# A minibinder at the strand edge of a DUF600 protein

The starting design was an 83-residue, largely helical minibinder modelled against a DUF600 domain-containing protein from Gammaproteobacteria.

Target sequence: MILHLQENIIHEVAGILPDRWDKVTINLEIDLVDDEIVISPKNKYFIKDKPYELRLGIDITNSFKELRREMQKNDTQHSAWTICDLEILSDGTFNYQFSYGEAPRLASLREC

Starting binder: VDLDEVVKKLNEKRKERGLKVASPEMATVLKGIIALMLKLKTVDEIVDFFLNHYMAHPSENQTEEELREEAEMILEAINEVKQ

Here is the predicted structure of the unmutated complex.
């Protein structure tokens, strides 16, 4: 189930890219503030090491929220990750890394 | 712009639509987000800001229509405080 959700996100992201791309990096911060979701995306695609801004849209963002919910259900402490780092290469390889704890961009909003 | 008043108006607009109002902690976060969008003048610009920088919404399964509705409420709240 989790791997299927992860692979579905890869397919969705590939579907919104231009014909030529070498790499995608997604850094997504998600946290729950008193039952409301706050998200800070920071995403890029690269063509020959040149970065371009990548706009995921609401549907792909919802797919990340679904992945987060499912991972939380399977976590022994029912913890939800707050940071997802995803790298996708044009050869189809991908790497997900998930972090728990304080997300820096979201935390900075509380210091206003 | 009085960000406390903007969030107060946003909560009133959410309540009118049967949506959850922001808690005090969430209100602080919303003020931080709205402060970054004060120069924006259209709903489309606010939607773009949400998709590229910061999102806050009351439900996990947000639709495009719900995102636009939140952006509309925020823009209205900002403009009412500026008057």
């Amino acid at each position: 189930m989790i791997l299927h959700l992860q692979e579905n996100i890869i397919h969705e992201v590939a579907g919104i890219l231009p014909d030529r791309w070498d790499k995608v990096t997604i850094n997504l911060e998600i946290d729950l503030v008193d039952d409301e979701i706050v998200i800070s995306p920071k995403n890029k695609y690269f063509i020959k090491d040149k970065p371009y801004e990548l706009r995921l849209g609401i549907d792909i963002t919802n797919s990340f929220k679904e992945l987060r919910r499912e991972m939380q259900k399977n976590d022994t402490q029912h913890s939800a990750w707050t940071i997802c780092d995803l790298e996708i290469l044009s050869d189809g390889t991908f790497n997900y890394q998930f972090s728990y704890g304080e997300a820096p961009r979201l935390a900075s909003l509380r210091e206003c | 712009v009085d960000l406390d008043e903007v969030v107060k108006k946003l909560n009133e607009k959410r309540k009118e639509r049967g949506l959850k109002v922001a808690s005090p902690e969430m209100a602080t976060v919303l003020k931080g987000i709205i402060a970054l969008m004060l120069k924006l003048k259209t709903v489309d610009e606010i939607v773009d800001f949400f998709l590229n920088h910061y999102m806050a919404h009351p439900s996990e399964n947000q639709t495009e229509e719900e995102l636009r509705e939140e952006a509309e409420m925020i823009l209205e709240a900002i403009n009412e405080v500026k008057q």

All structures here were predicted, and the outcomes were computed from their interfaces rather than measured.

The binder's short strand paired with a target strand, M55 and H57 forming backbone hydrogen bonds with target I39 and I37. On one side, binder helix 2 covered target V33, V38 and L109. On the other, the loop after the strand met the target helix bearing I58, N62, K65 and R69. Each mutant was made from the baseline, the best design up to then. Residues below are the binder's unless assigned to the target.

## 1. M55Y/P58N/N61Q

Strand residue M55 lay against target I39, while in the loop P58 touched target E36 and N61 hydrogen-bonded to target R69. The three replacements were predicted to be harmless, and the baseline stayed. Y55 and N58 kept the old contacts, while Q61 traded its bond for contact with target N62. The surviving backbone pairing may explain the tolerance.

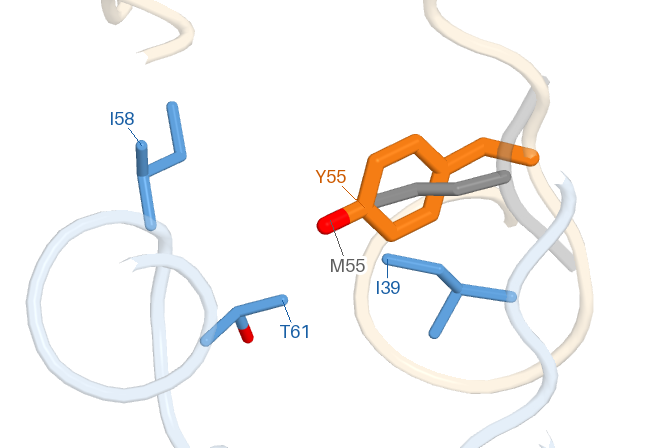
M55Y beside target I39, I58 and T61, with the old side chain gray, the new one orange and target residues blue. Only one of the repeated predictions is pictured each time, with dashes for its possible hydrogen bonds; the text goes by what most predictions agree on, which may be fewer bonds.

## 2. M55W

M55, the partner of target I39, was replaced alone. Tryptophan was predicted to be harmless, with no gain to carry forward. Its larger ring also reached target I58 and T61, but Q62 lost its contact with target I58, so the changes may have cancelled.

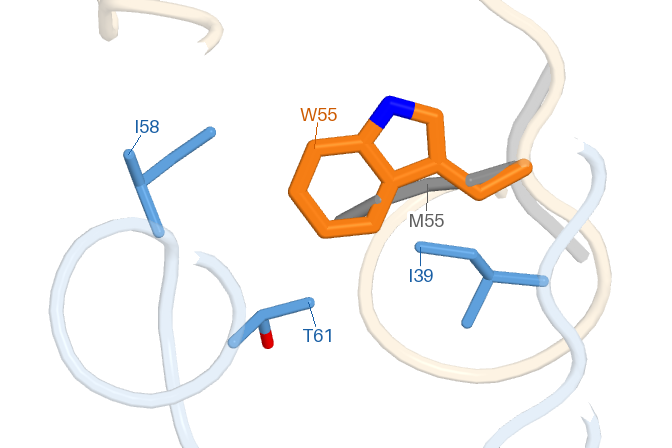
M55W with target I39, I58 and T61.

## 3. Y54F/H57Y

Loop residue Y54 nestled among target S40, R105, L106 and L109, and H57 paired with target I37. This combination was predicted to be harmful. F54 kept the same neighbours, and Y57 added packing against target I37 and I39. The missing hydroxyl at 54 or the larger ring at 57 could have been responsible.

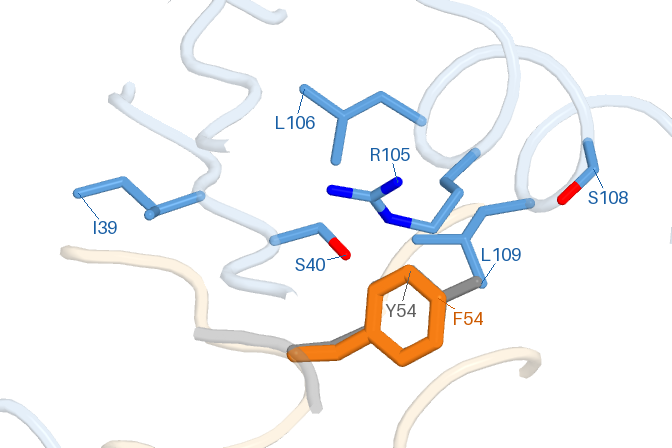
Y54F among target I39, S40, R105, L106, S108 and L109.

## 4. M26Y/V47S/M55I

M26 in helix 2 rested on target V33, E36 and V38, V47 in helix 3 had no stable target partner, and M55 met target I39. Predicted to be harmless but no better, the mutant was set aside. Y26 and I55 reproduced their predecessors' contacts, suggesting that both sites had some latitude in shape.

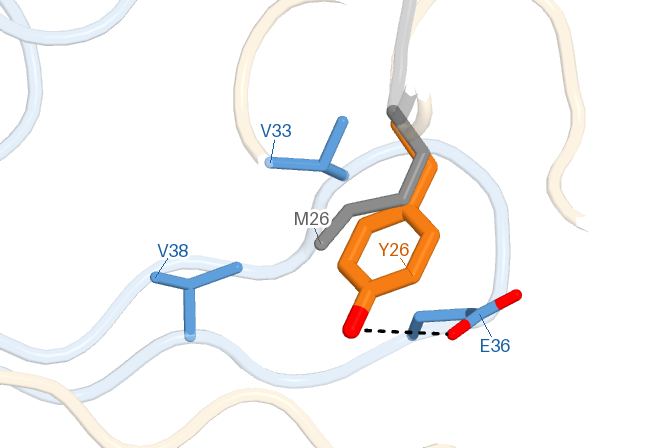
M26Y facing target V33, E36 and V38.

## 5. L51F

L51, in helix 3, touched target G57. Its replacement was predicted to be helpful and entered the baseline. F51 spread across target R55, G57 and I58, and Y54 gained a hydrogen bond to the backbone of target R105. Glycine leaves the main chain exposed, which probably offered a good seat for a flat ring.

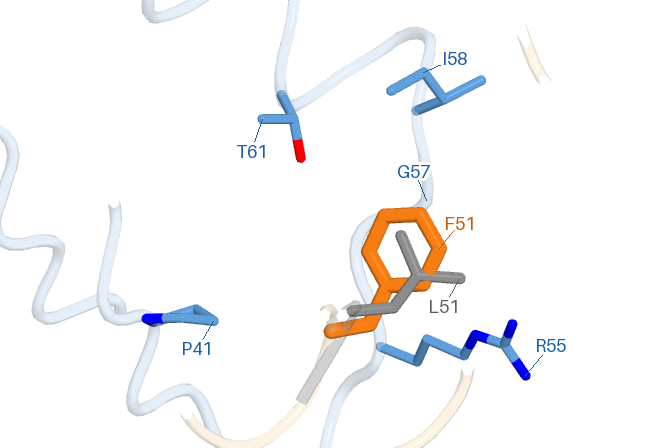
L51F near target P41, R55, G57, I58 and T61.

## 6. V29L/D48P/A56F

V29 in helix 2 contacted target V33, V38 and L109, D48 in helix 3 formed a salt bridge with target R55, and strand residue A56 grazed target I37 and V38. The set was predicted to be very harmful. L29 exchanged target V38 for R110, F56 met target V38, and the salt bridge vanished, as did the bond from Y54 to target R105. Proline may have strained the helix, or the larger side chains may have crowded each other.

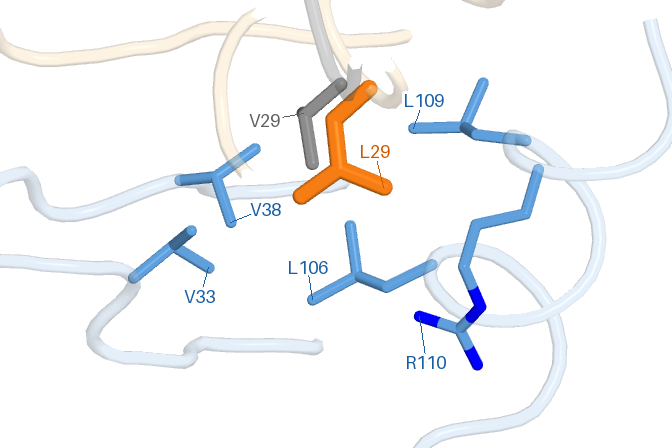
V29L with target V33, V38, L106, L109 and R110.

## 7. I33V/F50I/N61H

I33 in helix 2 leaned on target L109. F50 in helix 3 only brushed target P41, as N61 now did target N62, K65 and R69. Together the replacements were predicted to be severely harmful. The mutant could not be placed reliably on the target, leaving its contacts unknown. Shrinking two hydrophobic helix residues may have loosened the binder's own packing.

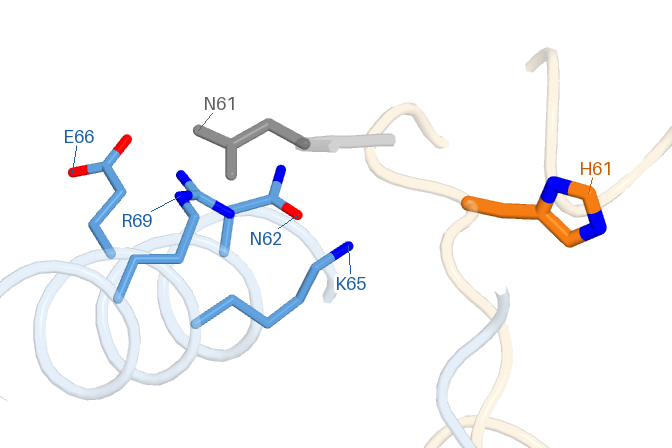
N61H, superimposed on the baseline pose, with target N62, K65, E66 and R69.

## 8. M26I/I46V/H57Q

M26 covered target V33, E36 and V38, while I46 in helix 3 made no lasting target contact. H57 paired with target I37 and, in this baseline, also touched and hydrogen-bonded to target K65. The mutant was predicted to be helpful, and all three replacements were kept. Q57 preserved the hydrogen bonds, but I26 gave up target V38 and V29 lost target V33 and L109. These contacts did not explain the gain or single out its source.

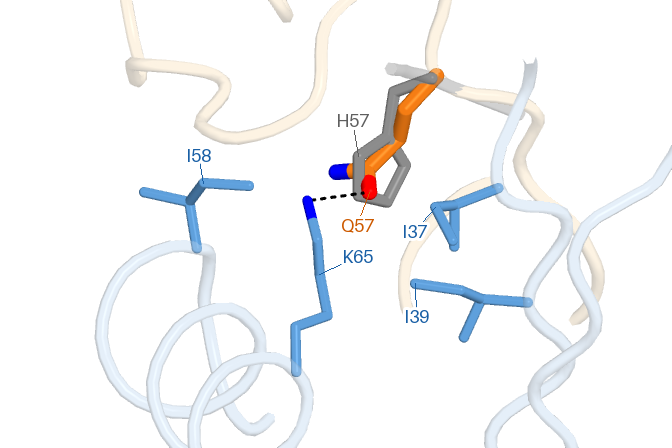
H57Q beside target I37, I39, I58 and K65.

## 9. M55F

M55 still met target I39 through both backbone and side chain. Phenylalanine there was predicted to be strongly harmful. F55 retained both interactions, but neighbouring Y54 lost its bond to target R105. Since tyrosine and tryptophan had been tolerated in the starting design, ring size alone was an unlikely cause. The newer baseline may have depended on how Y54 was seated.

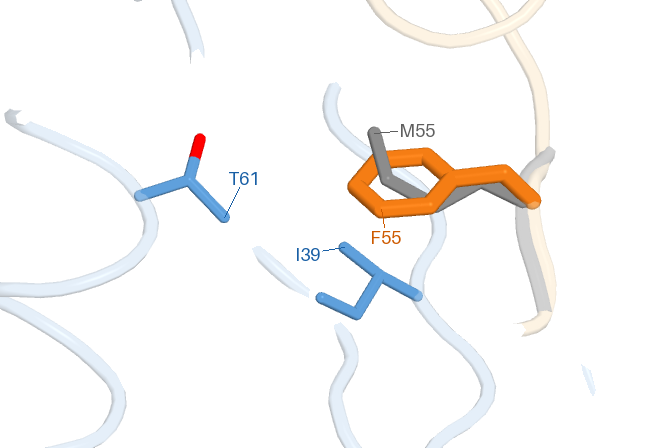
M55F with target I39 and T61.

## 10. L19K/E66D

Neither loop residue L19 nor the binder's E66, in helix 4, held a steady target contact. Replacing them was predicted to be helpful, and the pair joined the baseline. The new residues also stayed off the target, but elsewhere Q57 reached target I39, N61 hydrogen-bonded to target E66, and L67 met target I58. The benefit was presumably indirect, through a small adjustment of the binder's shape.

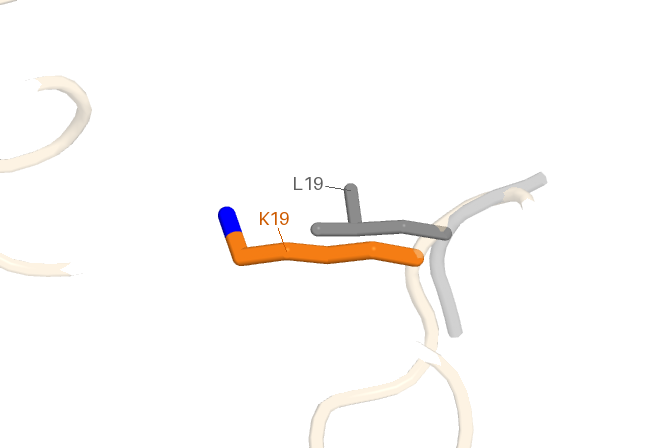
L19K, with no target residue near enough to be shown.

## 11. V29R

By now V29 rested only on target V38. Arginine in its place was predicted to be harmful. R29 left that residue for target V33, L109 and R110, bringing two positive charges together. Repulsion from target R110 probably contributed, though leucine had made a similar move away from target V38 without any charge.

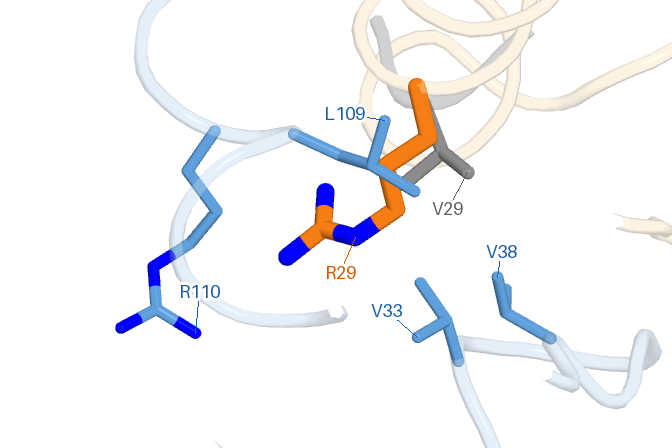
V29R among target V33, V38, L109 and R110.

## 12. I26A/F51Q/Y54I

I26 touched target V33 and E36, and F51 lay over target R55, G57 and I58. Y54 supplemented its packing with hydrogen bonds to target R105 and S108. The triple replacement was predicted to be highly harmful. A26 lost target V33, Q51 scarcely reached the surface, and I54 met target V38, S40 and L109 with neither bond. Losing so much hydrophobic surface at once probably undermined the interface.

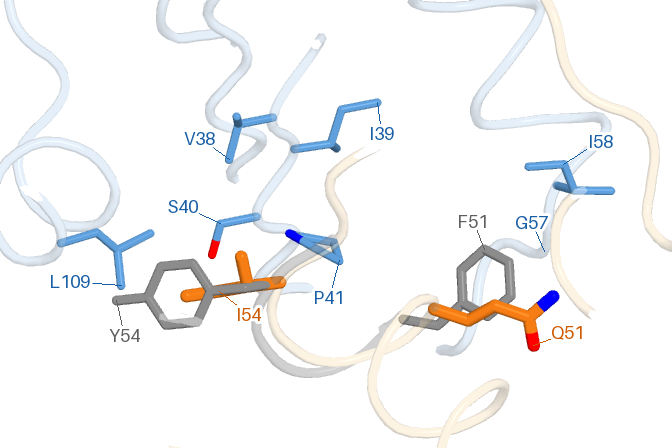
Y54I and F51Q with target V38, I39, S40, P41, G57, I58 and L109.

## 13. Q62W

Loop residue Q62 lay against target I58, and its backbone bonded to target N62. The change was predicted to be very harmful. W62 kept both interactions, but the contacts that Q57, N61 and L67 had gained in mutant 10 disappeared. The bulky ring seems to have been accommodated at its neighbours' expense.

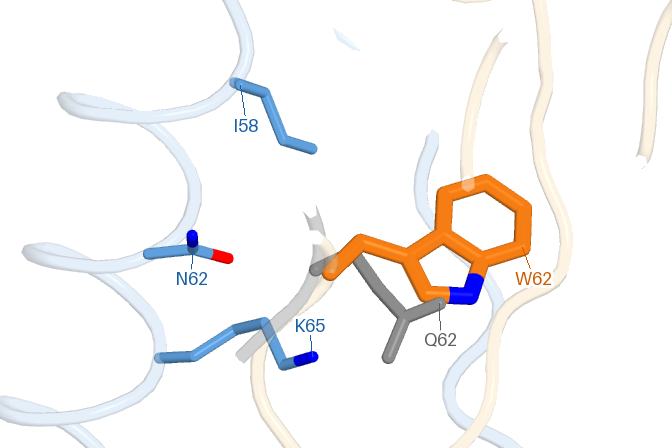
Q62W near target I58, N62 and K65.

## 14. E25Q/D48L/E60L

E25 in helix 2 touched target V33, D48 skimmed target R55, and the backbone of loop residue E60 bonded to target K65. Removing these three acids was predicted to be strongly harmful. Q25 shifted to target D34, and L48 and L60 met target R55 and I37, respectively, while Y54 lost both hydrogen bonds. Reduced negative charge may have suited the target's nearby basic residues less well.

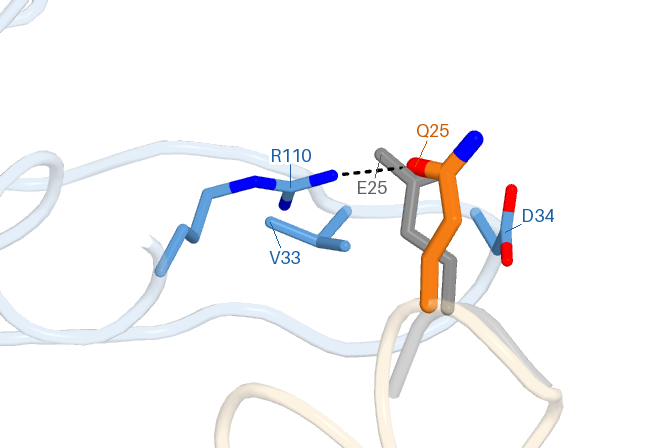
E25Q with target V33, D34 and R110.

## 15. Q57F

Besides its strand pairing, Q57 lay along target I37 and I39 and hydrogen-bonded to target K65. This replacement was predicted to be severely harmful. F57 kept only the pairing, and the backbone bonds from P58 and S59 to the target helix were lost. The glutamine amide had probably helped position target K65 for the loop, which a phenyl ring could not do.

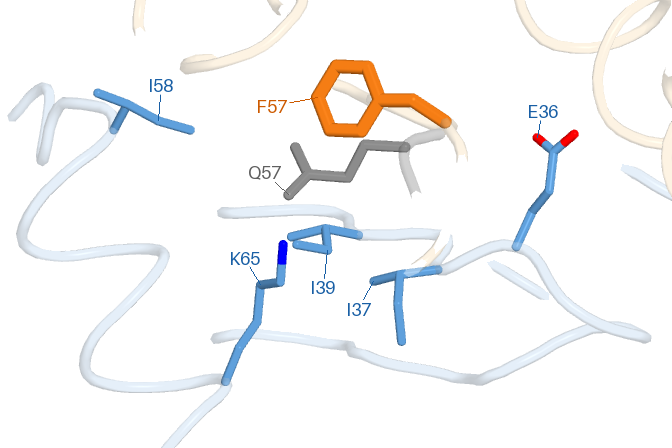
Q57F beside target E36, I37, I39, I58 and K65.

## 16. F51R/M55W

F51 covered the patch around target G57, and M55 sat on target I39. The double mutant was predicted to be highly harmful. W55 again extended to target I58 and T61, but R51 made only glancing contacts, and Y54 lost both hydrogen bonds and its hold on target L106. Losing the ring at 51 was a plausible cause, although W55 had been harmless only in an earlier baseline and may have contributed.

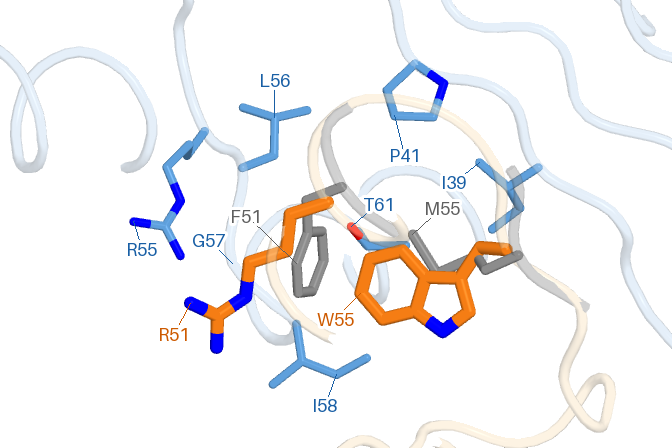
M55W and F51R with target I39, P41, R55, L56, G57, I58 and T61.

## 17. S59Y

Loop residue S59 bonded through its backbone to target K65 and R69. Tyrosine was predicted to be very harmful here. Y59 kept only the bond to target K65, while P58 lost its own bond, Q57 left target I39 and N61 left target N62. A small residue probably let the loop adopt the shape these contacts required.

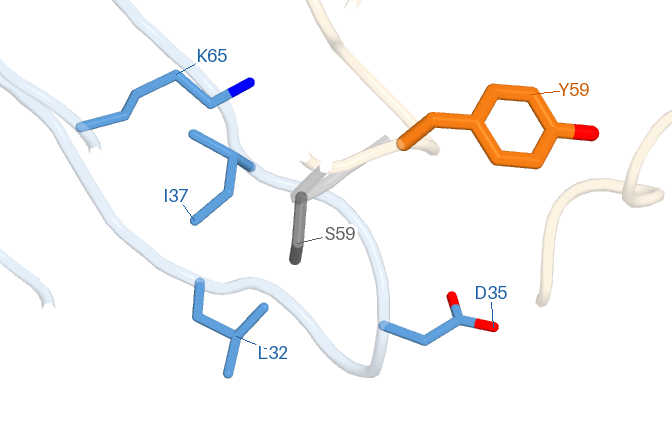
S59Y near target L32, D35, I37 and K65.

## The resulting design and the target's preferences

The best design was mutant 10: VDLDEVVKKLNEKRKERGKKVASPEIATVLKGIIALMLKLKTVDEVVDFFFNHYMAQPSENQTEEDLREEAEMILEAINEVKQ

It carried L19K/M26I/I46V/L51F/H57Q/E66D and was predicted to be far better than the start, with a confidently modelled interface.

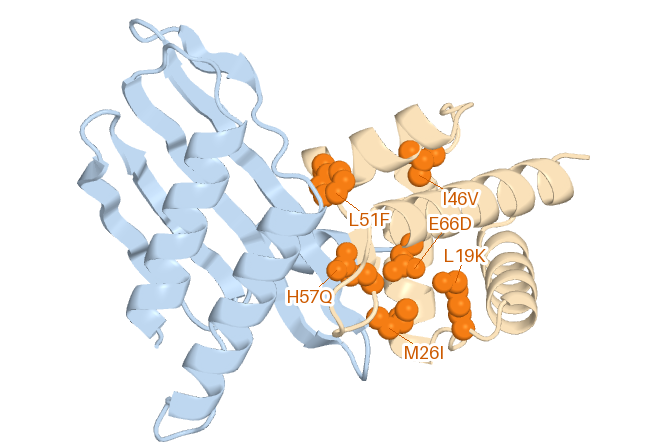
The final complex, with the target pale blue, the binder pale orange and side chains that differ from the start as orange spheres.

The predictions favored a binder that paired its backbone at 55 and 57 with target I39 and I37 and set two rings nearby. Phenylalanine at 51, over target G57, was the only replacement helpful in isolation. Tyrosine at 54 combined packing with hydrogen bonds to target R105 and S108. Branched aliphatic residues at 26, 29 and 33 covered target V33, V38 and L109, while R14 and K20 formed salt bridges with target E36 and D35.

Along the strand and loop, the models preferred methionine at 55, polar glutamine at 57 and 62, and small serine at 59, leaving the backbone free to engage target N62, K65 and R69. They disfavored large aromatic residues at 57, 59 and 62, phenylalanine at 55, and arginine at 29 beside target R110. On the less direct evidence of combined replacements, they also argued against removing the rings at 51 and 54, stripping several acids together, or placing proline in helix 3.